# Substitutions in an antibody against a bacterial ankyrin repeat protein

The target was a bacterial ankyrin repeat domain-containing protein: MGKKKKNLPKNFDELINVGDISALKEVFTRCELDARGGSSKSTALCFYQVPNELVRWLVEQGADINARDNYRKTPLHKHAMSWCGNTELLLDLVQM

The starting antibody Fv, with heavy (HC) and light (LC) chains each numbered sequentially, was: VH: QVQLQESGAELVRPGASVKLSCKASGYTSTDNAINWVKQRPGQGLEWIGNINLLNGVTNYNQKFKDKATLTVDKSSNTAYIQLSSPTSEDSAVYYCTRSHDLVYYWGQGTTLTVSA VL: DIQLTQSPALMSASPGEKVTMTCSASSSDIPIYWYQQKPRSSPKPWIYLTSNLVSGVPARFSGSGSGTSYSLTISSMEAEDAATYYCQQIYSYPYTFGGGTKLELK

The predicted pose of the binder on its target:
């Protein structure tokens, strides 16, 4: 069993934007749940268009919902700052 | 259960633009991507690209980027592939696919024949 | 692009024989999907993530592999298993398929 990668693939935002959930889940068979990408070194939960189904699945798999990017922002903080995204879902999951 | 209903067989002349459809129904999956796959008679399968059914975002196989244009009509939950300037090499069965829970389900396919 | 090479291109087997076909990938440790296609029909999902059988696939089928080498195995050939089998990757764009293995009943 190979060691999982710490970096998200370069096409991760393309997968997010087209909504290919099965391809997104496949990423995490080869990347760590907290793998990071983009200039902010963000986990998948910080991506603007991340589908709610992927968020729930990652948390169920043990992803750290409070992991901070390079600017020390959590997923909830980043989504709330943008006035969109998954703020309500993330708030519910954090309170569990 | 995921269901994909593709349009019927087409016979076109070379150069006549053609547009094939794929209607998604029967399931409320959050997988929004529709993939398009080409199969020439007696040959293998080639991925053309995919498109988001809700917002129209696309990804193309570079091989097909000047041949195929993917669009959607979200009110009818239908994806389309338009083939420009068809030649005999475009004669094939065209499939759409959609995933649910890591499994990709296929439409019945549309046979396109480009006459000489 | 990730290339998938299937071998053999054509094989035959008698009822009861063990069948093994391979899919070699140009990239290491990628999950492989398998499809079964019969004439005049669309491909059917058969195996996902290298080794998981799709619901309804007979238990005589199995998938395995790691590194660059993957296989689909039928423990005991049955007449209904005659078909063309394709492997696929969804690891990176463009998604790609193997060239297929046609399995015929001997």
């Amino acid at each position: 069993m190979g060691k999982k990668k710490k970096n998200l693939p370069k096409n991760f935002d393309e997968l997010i934007n087209v909504g290919d959930i099965s391809a997104l889940k496949e990423v995490f068979t080869r990347c760590e749940l907290d793998a990071r990408g983009g200039s902010s070194k963000s986990t998948a939960l910080c991506f603007y268009q991340v589908p709610n189904e992927l968020v729930r699945w990652l948390v169920e798999q043990g992803a750290d919902i409070n992991a901070r990017d390079n600017y020390r922002k959590t997923p909830l903080h980043k989504h709330a700052m943008s006035w969109c995204g998954n703020t309500e879902l993330l708030l519910d999951l954090v309170q569990m | 259960q995921v269901q994909l209903q593709e349009s019927g067989a087409e016979l076109v002349r070379p150069g006549a633009s053609v547009k094939l459809s794929c209607k998604a129904s029967g399931y409320t999956s959050t997988d929004n991507a529709i993939n398009w796959v080409k199969q020439r008679p007696g040959q293998g399968l080639e991925w053309i690209g995919n498109i988001n059914l809700l917002n129209g975002v696309t990804n193309y196989n570079q091989k097909f980027k000047d041949k195929a244009t993917l669009t959607v009509d979200k009110s009818s939950n239908t994806a389309y592939i338009q083939l420009s300037s068809p030649t005999s090499e475009d004669s094939a069965v065209y499939y759409c696919t959609r995933s649910h829970d890591l499994v990709y389900y296929w439409g019945q396919g549309t046979t396109l024949t480009v006459s000489a | 692009d990730i290339q998938l090479t299937q071998s053999p291109a054509l094989m035959s087997a008698s009822p009861g024989e063990k069948v093994t076909m391979t899919c070699s990938a140009s990239s290491s440790d990628i999950p492989i999907y398998w499809y079964q296609q019969k004439p005049r029909s669309s491909p059917k999902p058969w195996i996902y993530l290298t080794s998981n059988l799709v619901s309804g696939v007979p238990a005589r089928f199995s998938g395995s592999g790691s590194g660059t080498s993957y296989s689909l195995t039928i423990s005991s050939m049955e007449a209904e298993d005659a078909a063309t089998y394709y492997c696929q990757q969804i690891y990176s764009y463009p998604y790609t398929f193997g060239g297929g293995t046609k399995l015929e009943l001997k």

All structures and effects on binding described here were predicted by a model, not measured in a laboratory.

## The LC third loop and the HC loops

The first trial made LC Y95K. The starting design could not be placed reliably on the target, so Tyr95, like its other residues, had no assignable contacts. The variant ranked about the same and was not kept. Lys95 formed a salt bridge with target Asp20, but that pairing was evidently not enough.

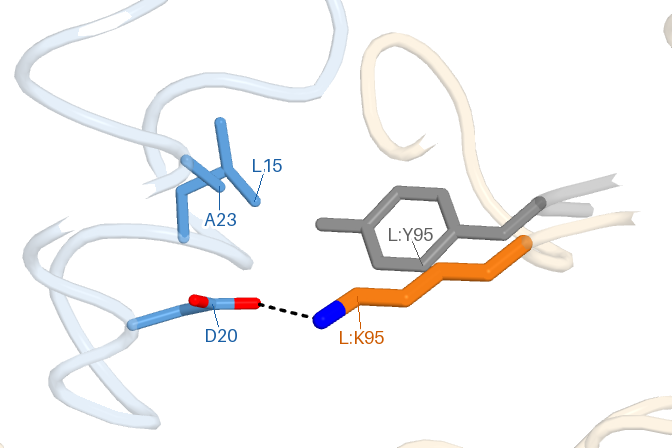
LC Y95K near target Leu15, Asp20 and Ala23, with the old side chain gray, the new one orange and target residues blue. Only one of the repeated predictions is pictured each time, with dashes for its possible hydrogen bonds; the text goes by what most predictions agree on, which may be fewer bonds.

Trial 2 combined HC I51M with LC Y91D, S92G and Y93E, exchanging two aromatic rings for acids. It ranked worse than the start, and its placement remained too uncertain to show why.

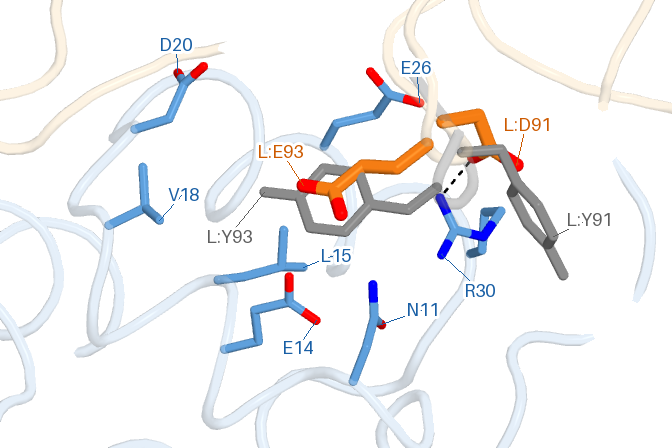
LC Y91D and Y93E, with target residues including Glu14, Asp20, Glu26 and Arg30.

In trial 3, HC N55Y replaced a small amide in the second loop with a large ring. This ranked worse than the start, with no dependable pose to interpret.

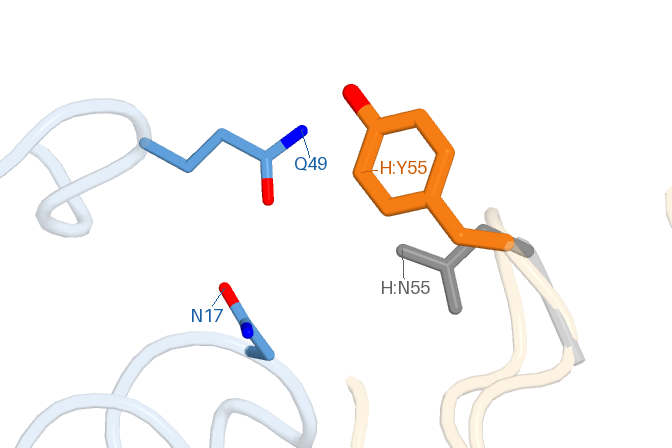
HC N55Y with target Asn17 and Gln49.

Trial 4 put a longer, nonpolar side chain in the first loop through HC T30M. The ranking hardly moved, and threonine stayed. Met30 only grazed target Glu53.

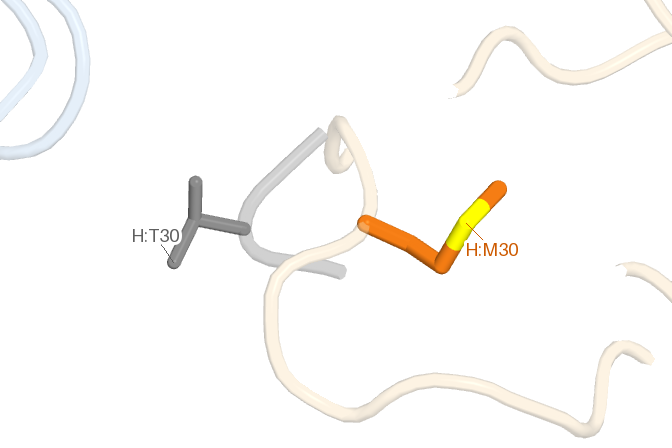
HC T30M, with the old binder overlaid on the new pose.

HC S99N, in trial 5, swapped a third-loop hydroxyl for a larger amide. The design ranked worse than the start and found no reliable position on the target.

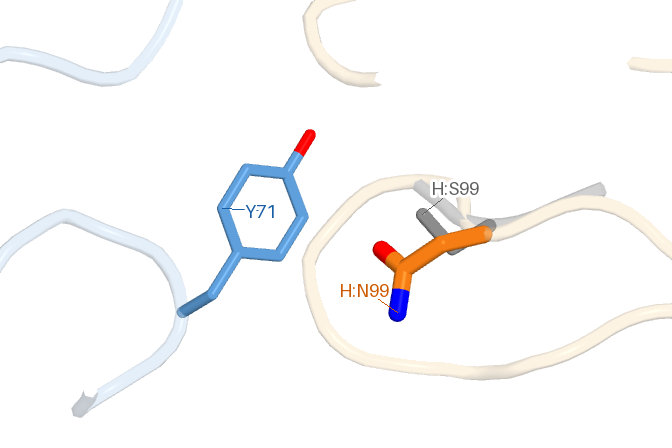
HC S99N with target Tyr71, the old binder overlaid on the new pose.

Trial 6 joined HC N50K to LC I90L, Y91F and Y95W. Together they ranked worse than the start. The pose was unresolved, and no substitution could be singled out.

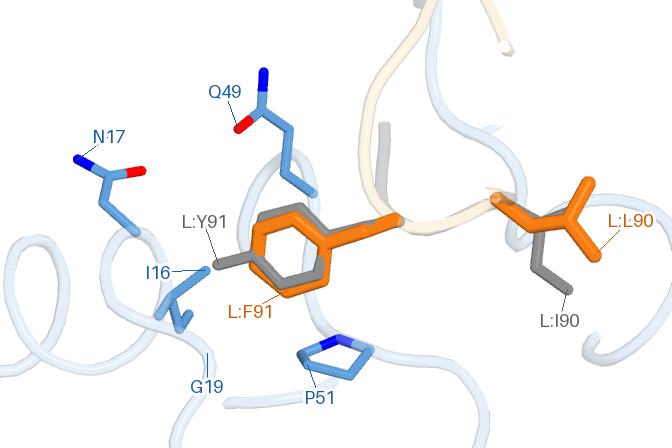
LC Y91F and I90L with target residues including Ile16, Asn17 and Gln49, the old binder overlaid on the new pose.

Trial 7 traded a third-loop ring for a positive charge with HC Y104R. It too ranked worse, without trustworthy contacts to explain the result, so the start remained the best design so far.

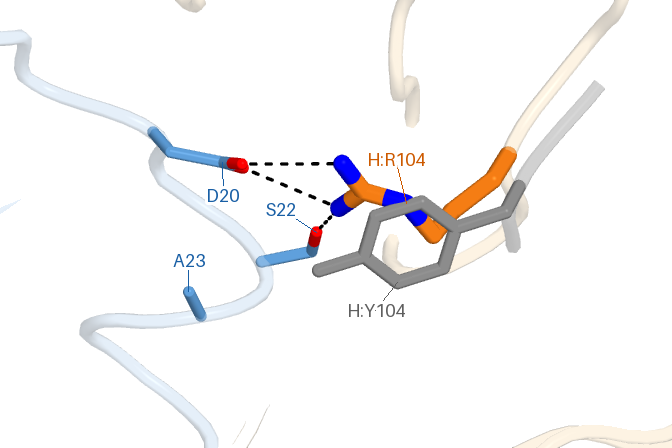
HC Y104R with target Asp20, Ser22 and Ala23.

## HC positions 55, 30 and 100

Trial 8 returned to the second-loop asparagine with HC N55L. This ranked better and became the best design so far. Leu55 lightly brushed target Asn17 and Gln49. A modest nonpolar side chain may have helped this unsettled design find a pose where bulky tyrosine had not, though such faint contacts explained little.

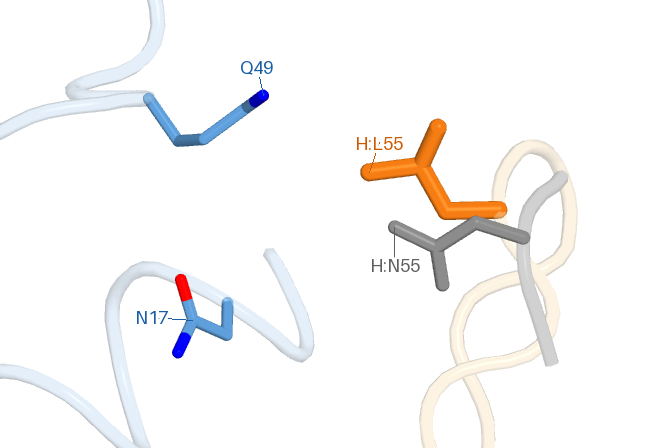
HC N55L with target Asn17 and Gln49.

In that design, HC Thr30 hydrogen-bonded to target Glu53. Trial 9, HC T30N, ranked level with it and was set aside. Asn30 merely skimmed target Gly19, Ile21 and Glu53, while LC Tyr93 gained packing against target Glu14. The hydrogen bond seemed dispensable.

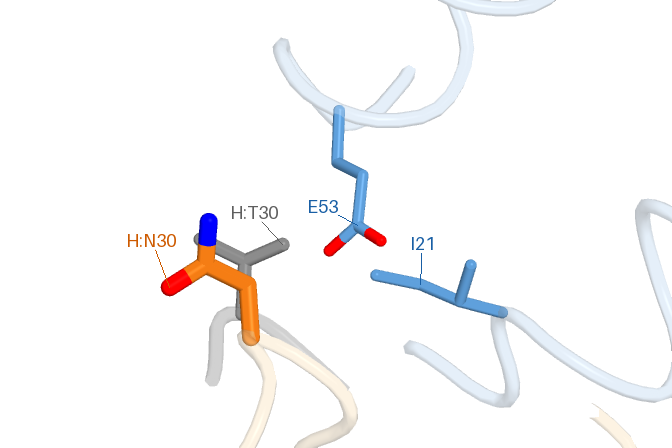
HC T30N with target Ile21 and Glu53.

Trial 10 made HC H100F, where histidine had scarcely reached target Ser22. The ranking was essentially unchanged, and histidine stayed. Phenylalanine made the same marginal contact, suggesting that neither ring contributed much to the interface.

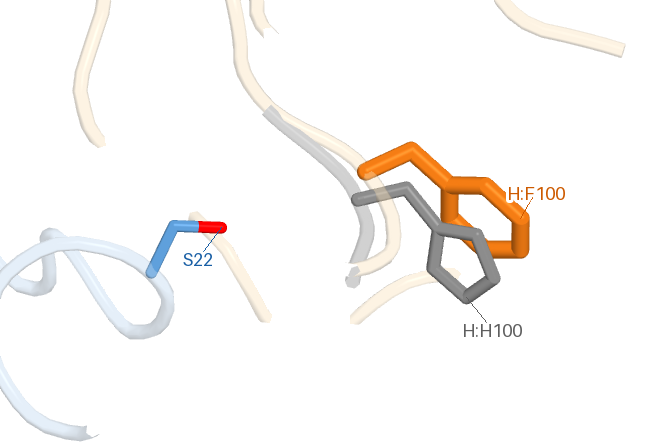
HC H100F with target Ser22.

## The first loops of both chains

LC Tyr33 had no consistent contact with the target when trial 11 introduced LC Y33K. The variant ranked far better and was carried forward alongside HC Leu55.

Lys33 formed a salt bridge with Glu26, on a target helix. Contacts also shifted elsewhere. HC Ser99 gained hydrogen bonds to target Asp20 and the backbone of target Ile21, and HC Thr30 settled against target Asn52. Meanwhile, HC Asn32 lost its backbone hydrogen bond with target Gly19, and HC Leu102 let go of target Ser22. Lysine's flexible, positively charged side chain probably suited the exposed acid, although the rearrangement may also have contributed.

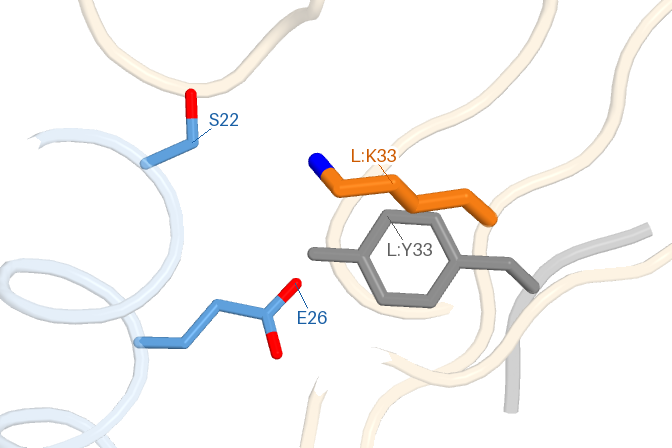
LC Y33K with target Ser22 and Glu26.

Trial 12, HC D31S, removed an aspartate lying near the similarly charged target Glu53. It ranked about even with the best design so far and was not retained. Ser31 grazed target Gly19 and Pro51, while HC Ser99 traded hydrogen bonds to target Asp20 and Ser22 for packing against that serine. Those losses may have offset any relief from repulsion.

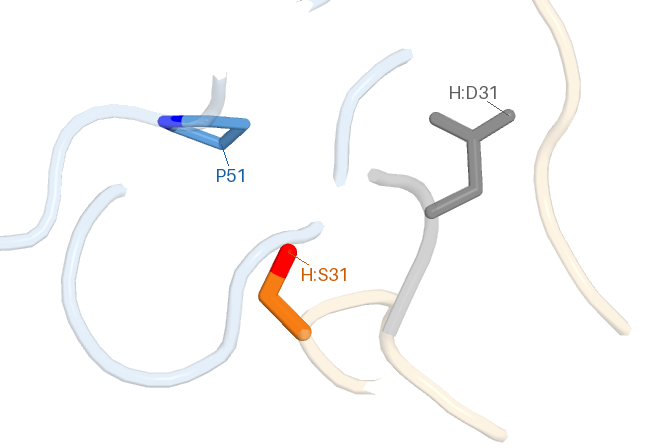
HC D31S with target Pro51, the old binder overlaid on the new pose.

## The loops along the target helices

Trial 13 combined HC V103P with LC K33Y, Y91E and Y93L. The backbone of HC Val103 had hydrogen-bonded to target Ser22, and LC Lys33 had paired with target Glu26. LC Tyr91 had rested against target Arg30, and LC Tyr93 against target Glu14 and Leu15. The combination ranked far worse and was dropped.

HC Pro103 and LC Leu93 made no lasting target contact. LC Tyr33 packed against and hydrogen-bonded to target Glu26 but offered no opposite charge, while LC Glu91 brought a negative one close. Replacing attraction with repulsion there plausibly hurt, but its effect could not be separated from the other losses.

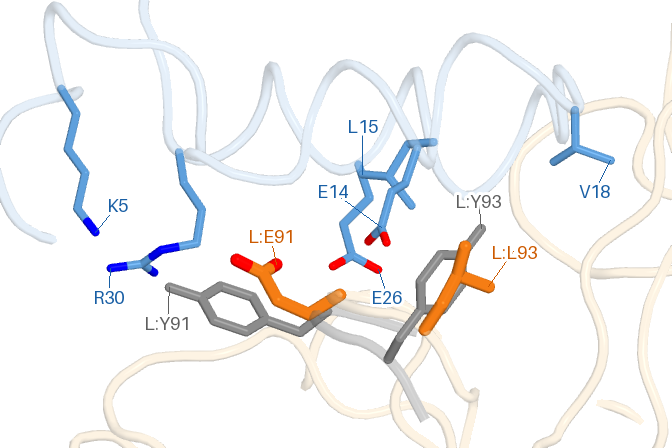
LC Y91E and Y93L, with target residues including Glu14, Leu15, Glu26 and Arg30.

Trial 14 made HC A33V and Y104F with LC L49V and Y91K. HC Ala33 had nestled against target Val18 and Asp20, and HC Tyr104 had lain against target Asp20 and Ser22, hydrogen-bonding to the aspartate. LC Leu49 had touched target Glu26 and Thr29, and LC Tyr91 target Arg30.

This set ranked far worse than the best design so far, and the antibody could no longer be placed reliably. Crowding by HC Val33 or loss of the HC Tyr104 hydroxyl might have disturbed the fit around target Asp20, though neither was tested alone.

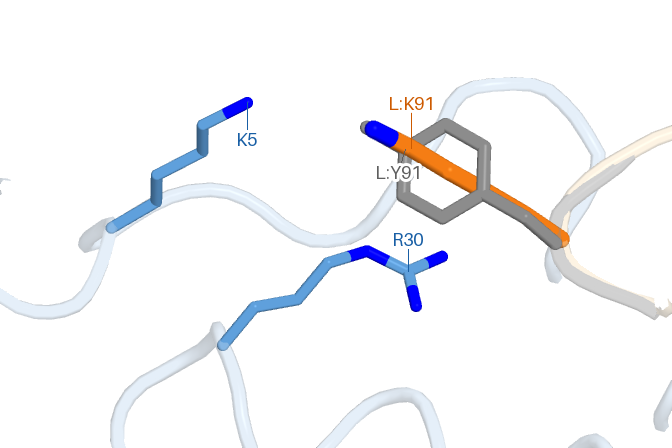
LC Y91K with target Lys5 and Arg30, the variant overlaid on the earlier design's pose.

Trial 15 brought together HC D31S, N50T and N59S with LC Y91R. HC Asp31 had sat near target Glu53, HC Asn50 had packed against target Val18, and HC Asn59 had just reached target Glu14 and Val18. LC Tyr91 had leaned on target Arg30. The result ranked better, and all four substitutions entered the best design so far.

HC Ser31 packed against target Ile21, HC Thr50 kept the contact with target Val18, and HC Ser59 hydrogen-bonded to target Glu14. LC Arg91 stayed against target Arg30 despite their matching charges. Among other shifts, HC Asn35 gained a hydrogen bond to target Asp20, and HC Val57 met target Val18 as HC Ala33 left it. The smaller HC side chains may have allowed a closer fit, but credit belonged to the group, especially as D31S alone had changed little.

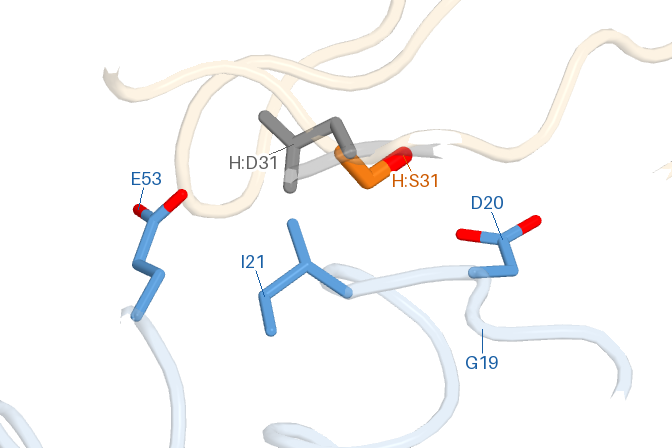
HC D31S with target Gly19, Asp20, Ile21 and Glu53.

## The HC second and third loops

Trial 16 restored asparagine with HC L55N, where leucine now rested against target Gln49. The two designs ranked about equally, and leucine stayed. Asn55 hydrogen-bonded to the backbone of target Asn17, while LC Tyr95 lost its bond to target Asp20. Leucine's earlier advantage apparently depended on the rest of the interface.

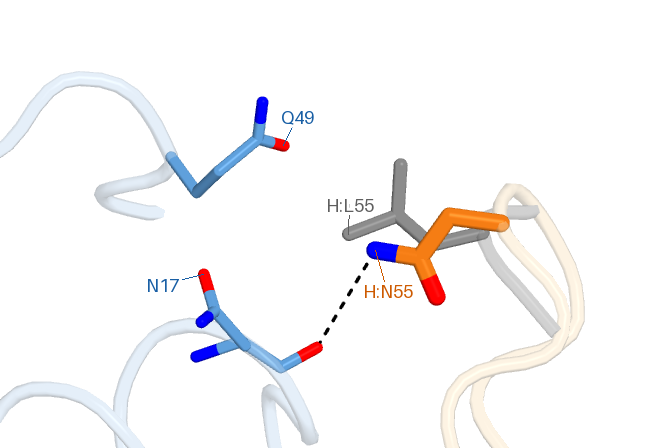
HC L55N with target Asn17 and Gln49.

Trial 17 combined HC S59N, S99G and L102I with LC Y95H. HC Ser59 had hydrogen-bonded to target Glu14, HC Ser99 to the backbone of target Ser22, and LC Tyr95 to target Asp20. HC Leu102 had lain against target Lys25. The variant ranked far worse and was discarded.

HC Asn59 kept the bond to target Glu14, and HC Ile102 touched target Glu26 while its backbone bonded to target Ser22. However, HC Gly99 only brushed target Ile21 and Ser22, and LC His95 scarcely reached target Asp20. The lost hydrogen bonds were a plausible cause, perhaps along with glycine's flexibility, but no substitution was isolated.

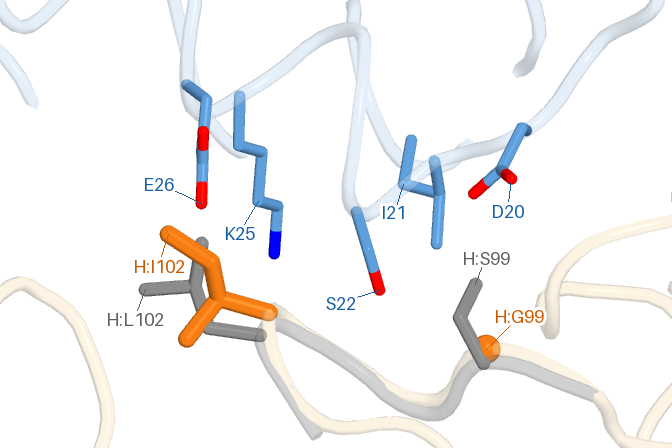
HC L102I and S99G with target Asp20, Ile21, Ser22, Lys25 and Glu26.

## The whole interface

The best design overall came from trial 15 and ranked far better than the start, with a confidently predicted interface. It carried HC D31S, N50T, N55L and N59S, plus LC Y33K and Y91R: VH: QVQLQESGAELVRPGASVKLSCKASGYTSTSNAINWVKQRPGQGLEWIGTINLLLGVTSYNQKFKDKATLTVDKSSNTAYIQLSSPTSEDSAVYYCTRSHDLVYYWGQGTTLTVSA VL: DIQLTQSPALMSASPGEKVTMTCSASSSDIPIKWYQQKPRSSPKPWIYLTSNLVSGVPARFSGSGSGTSYSLTISSMEAEDAATYYCQQIRSYPYTFGGGTKLELK

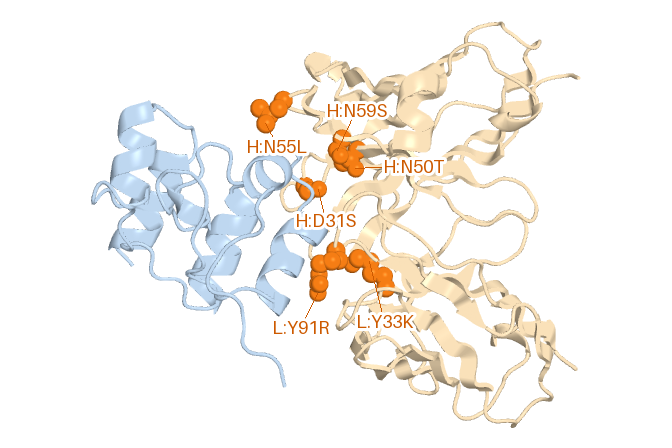
The final complex, with the target pale blue, the binder pale orange and side chains that differ from the start as orange spheres.

The predictions favored hydrogen-bonding groups around target Asp20 and Ser22. HC Asn35, HC Tyr104 and LC Tyr95 bonded to the aspartate, while HC Ser99 and the backbone of HC Asp101 held the serine. HC Asp101 also formed a salt bridge with target Lys25. Around this polar center, compact HC Thr50 and Val57 covered target Val18, HC Asn52 bonded to the neighboring target backbone, and aromatic LC Tyr93 lay against target Glu14 and Leu15.

Near target Glu26, the favored design offered nonpolar packing from LC Pro31, Leu49 and Ile90, and carried lysine at LC position 33. That lysine gave the clearest predicted gain from a single substitution, although its salt bridge was not among the final model's established contacts. HC positions 30 and 100 tolerated the alternatives tried.

The predictions disfavored combinations that put an acid at LC position 91, removed the ring at LC position 93, or stripped hydroxyl groups from around target Asp20 and Ser22. Every variant that replaced HC Ser99 or HC Tyr104 ranked worse.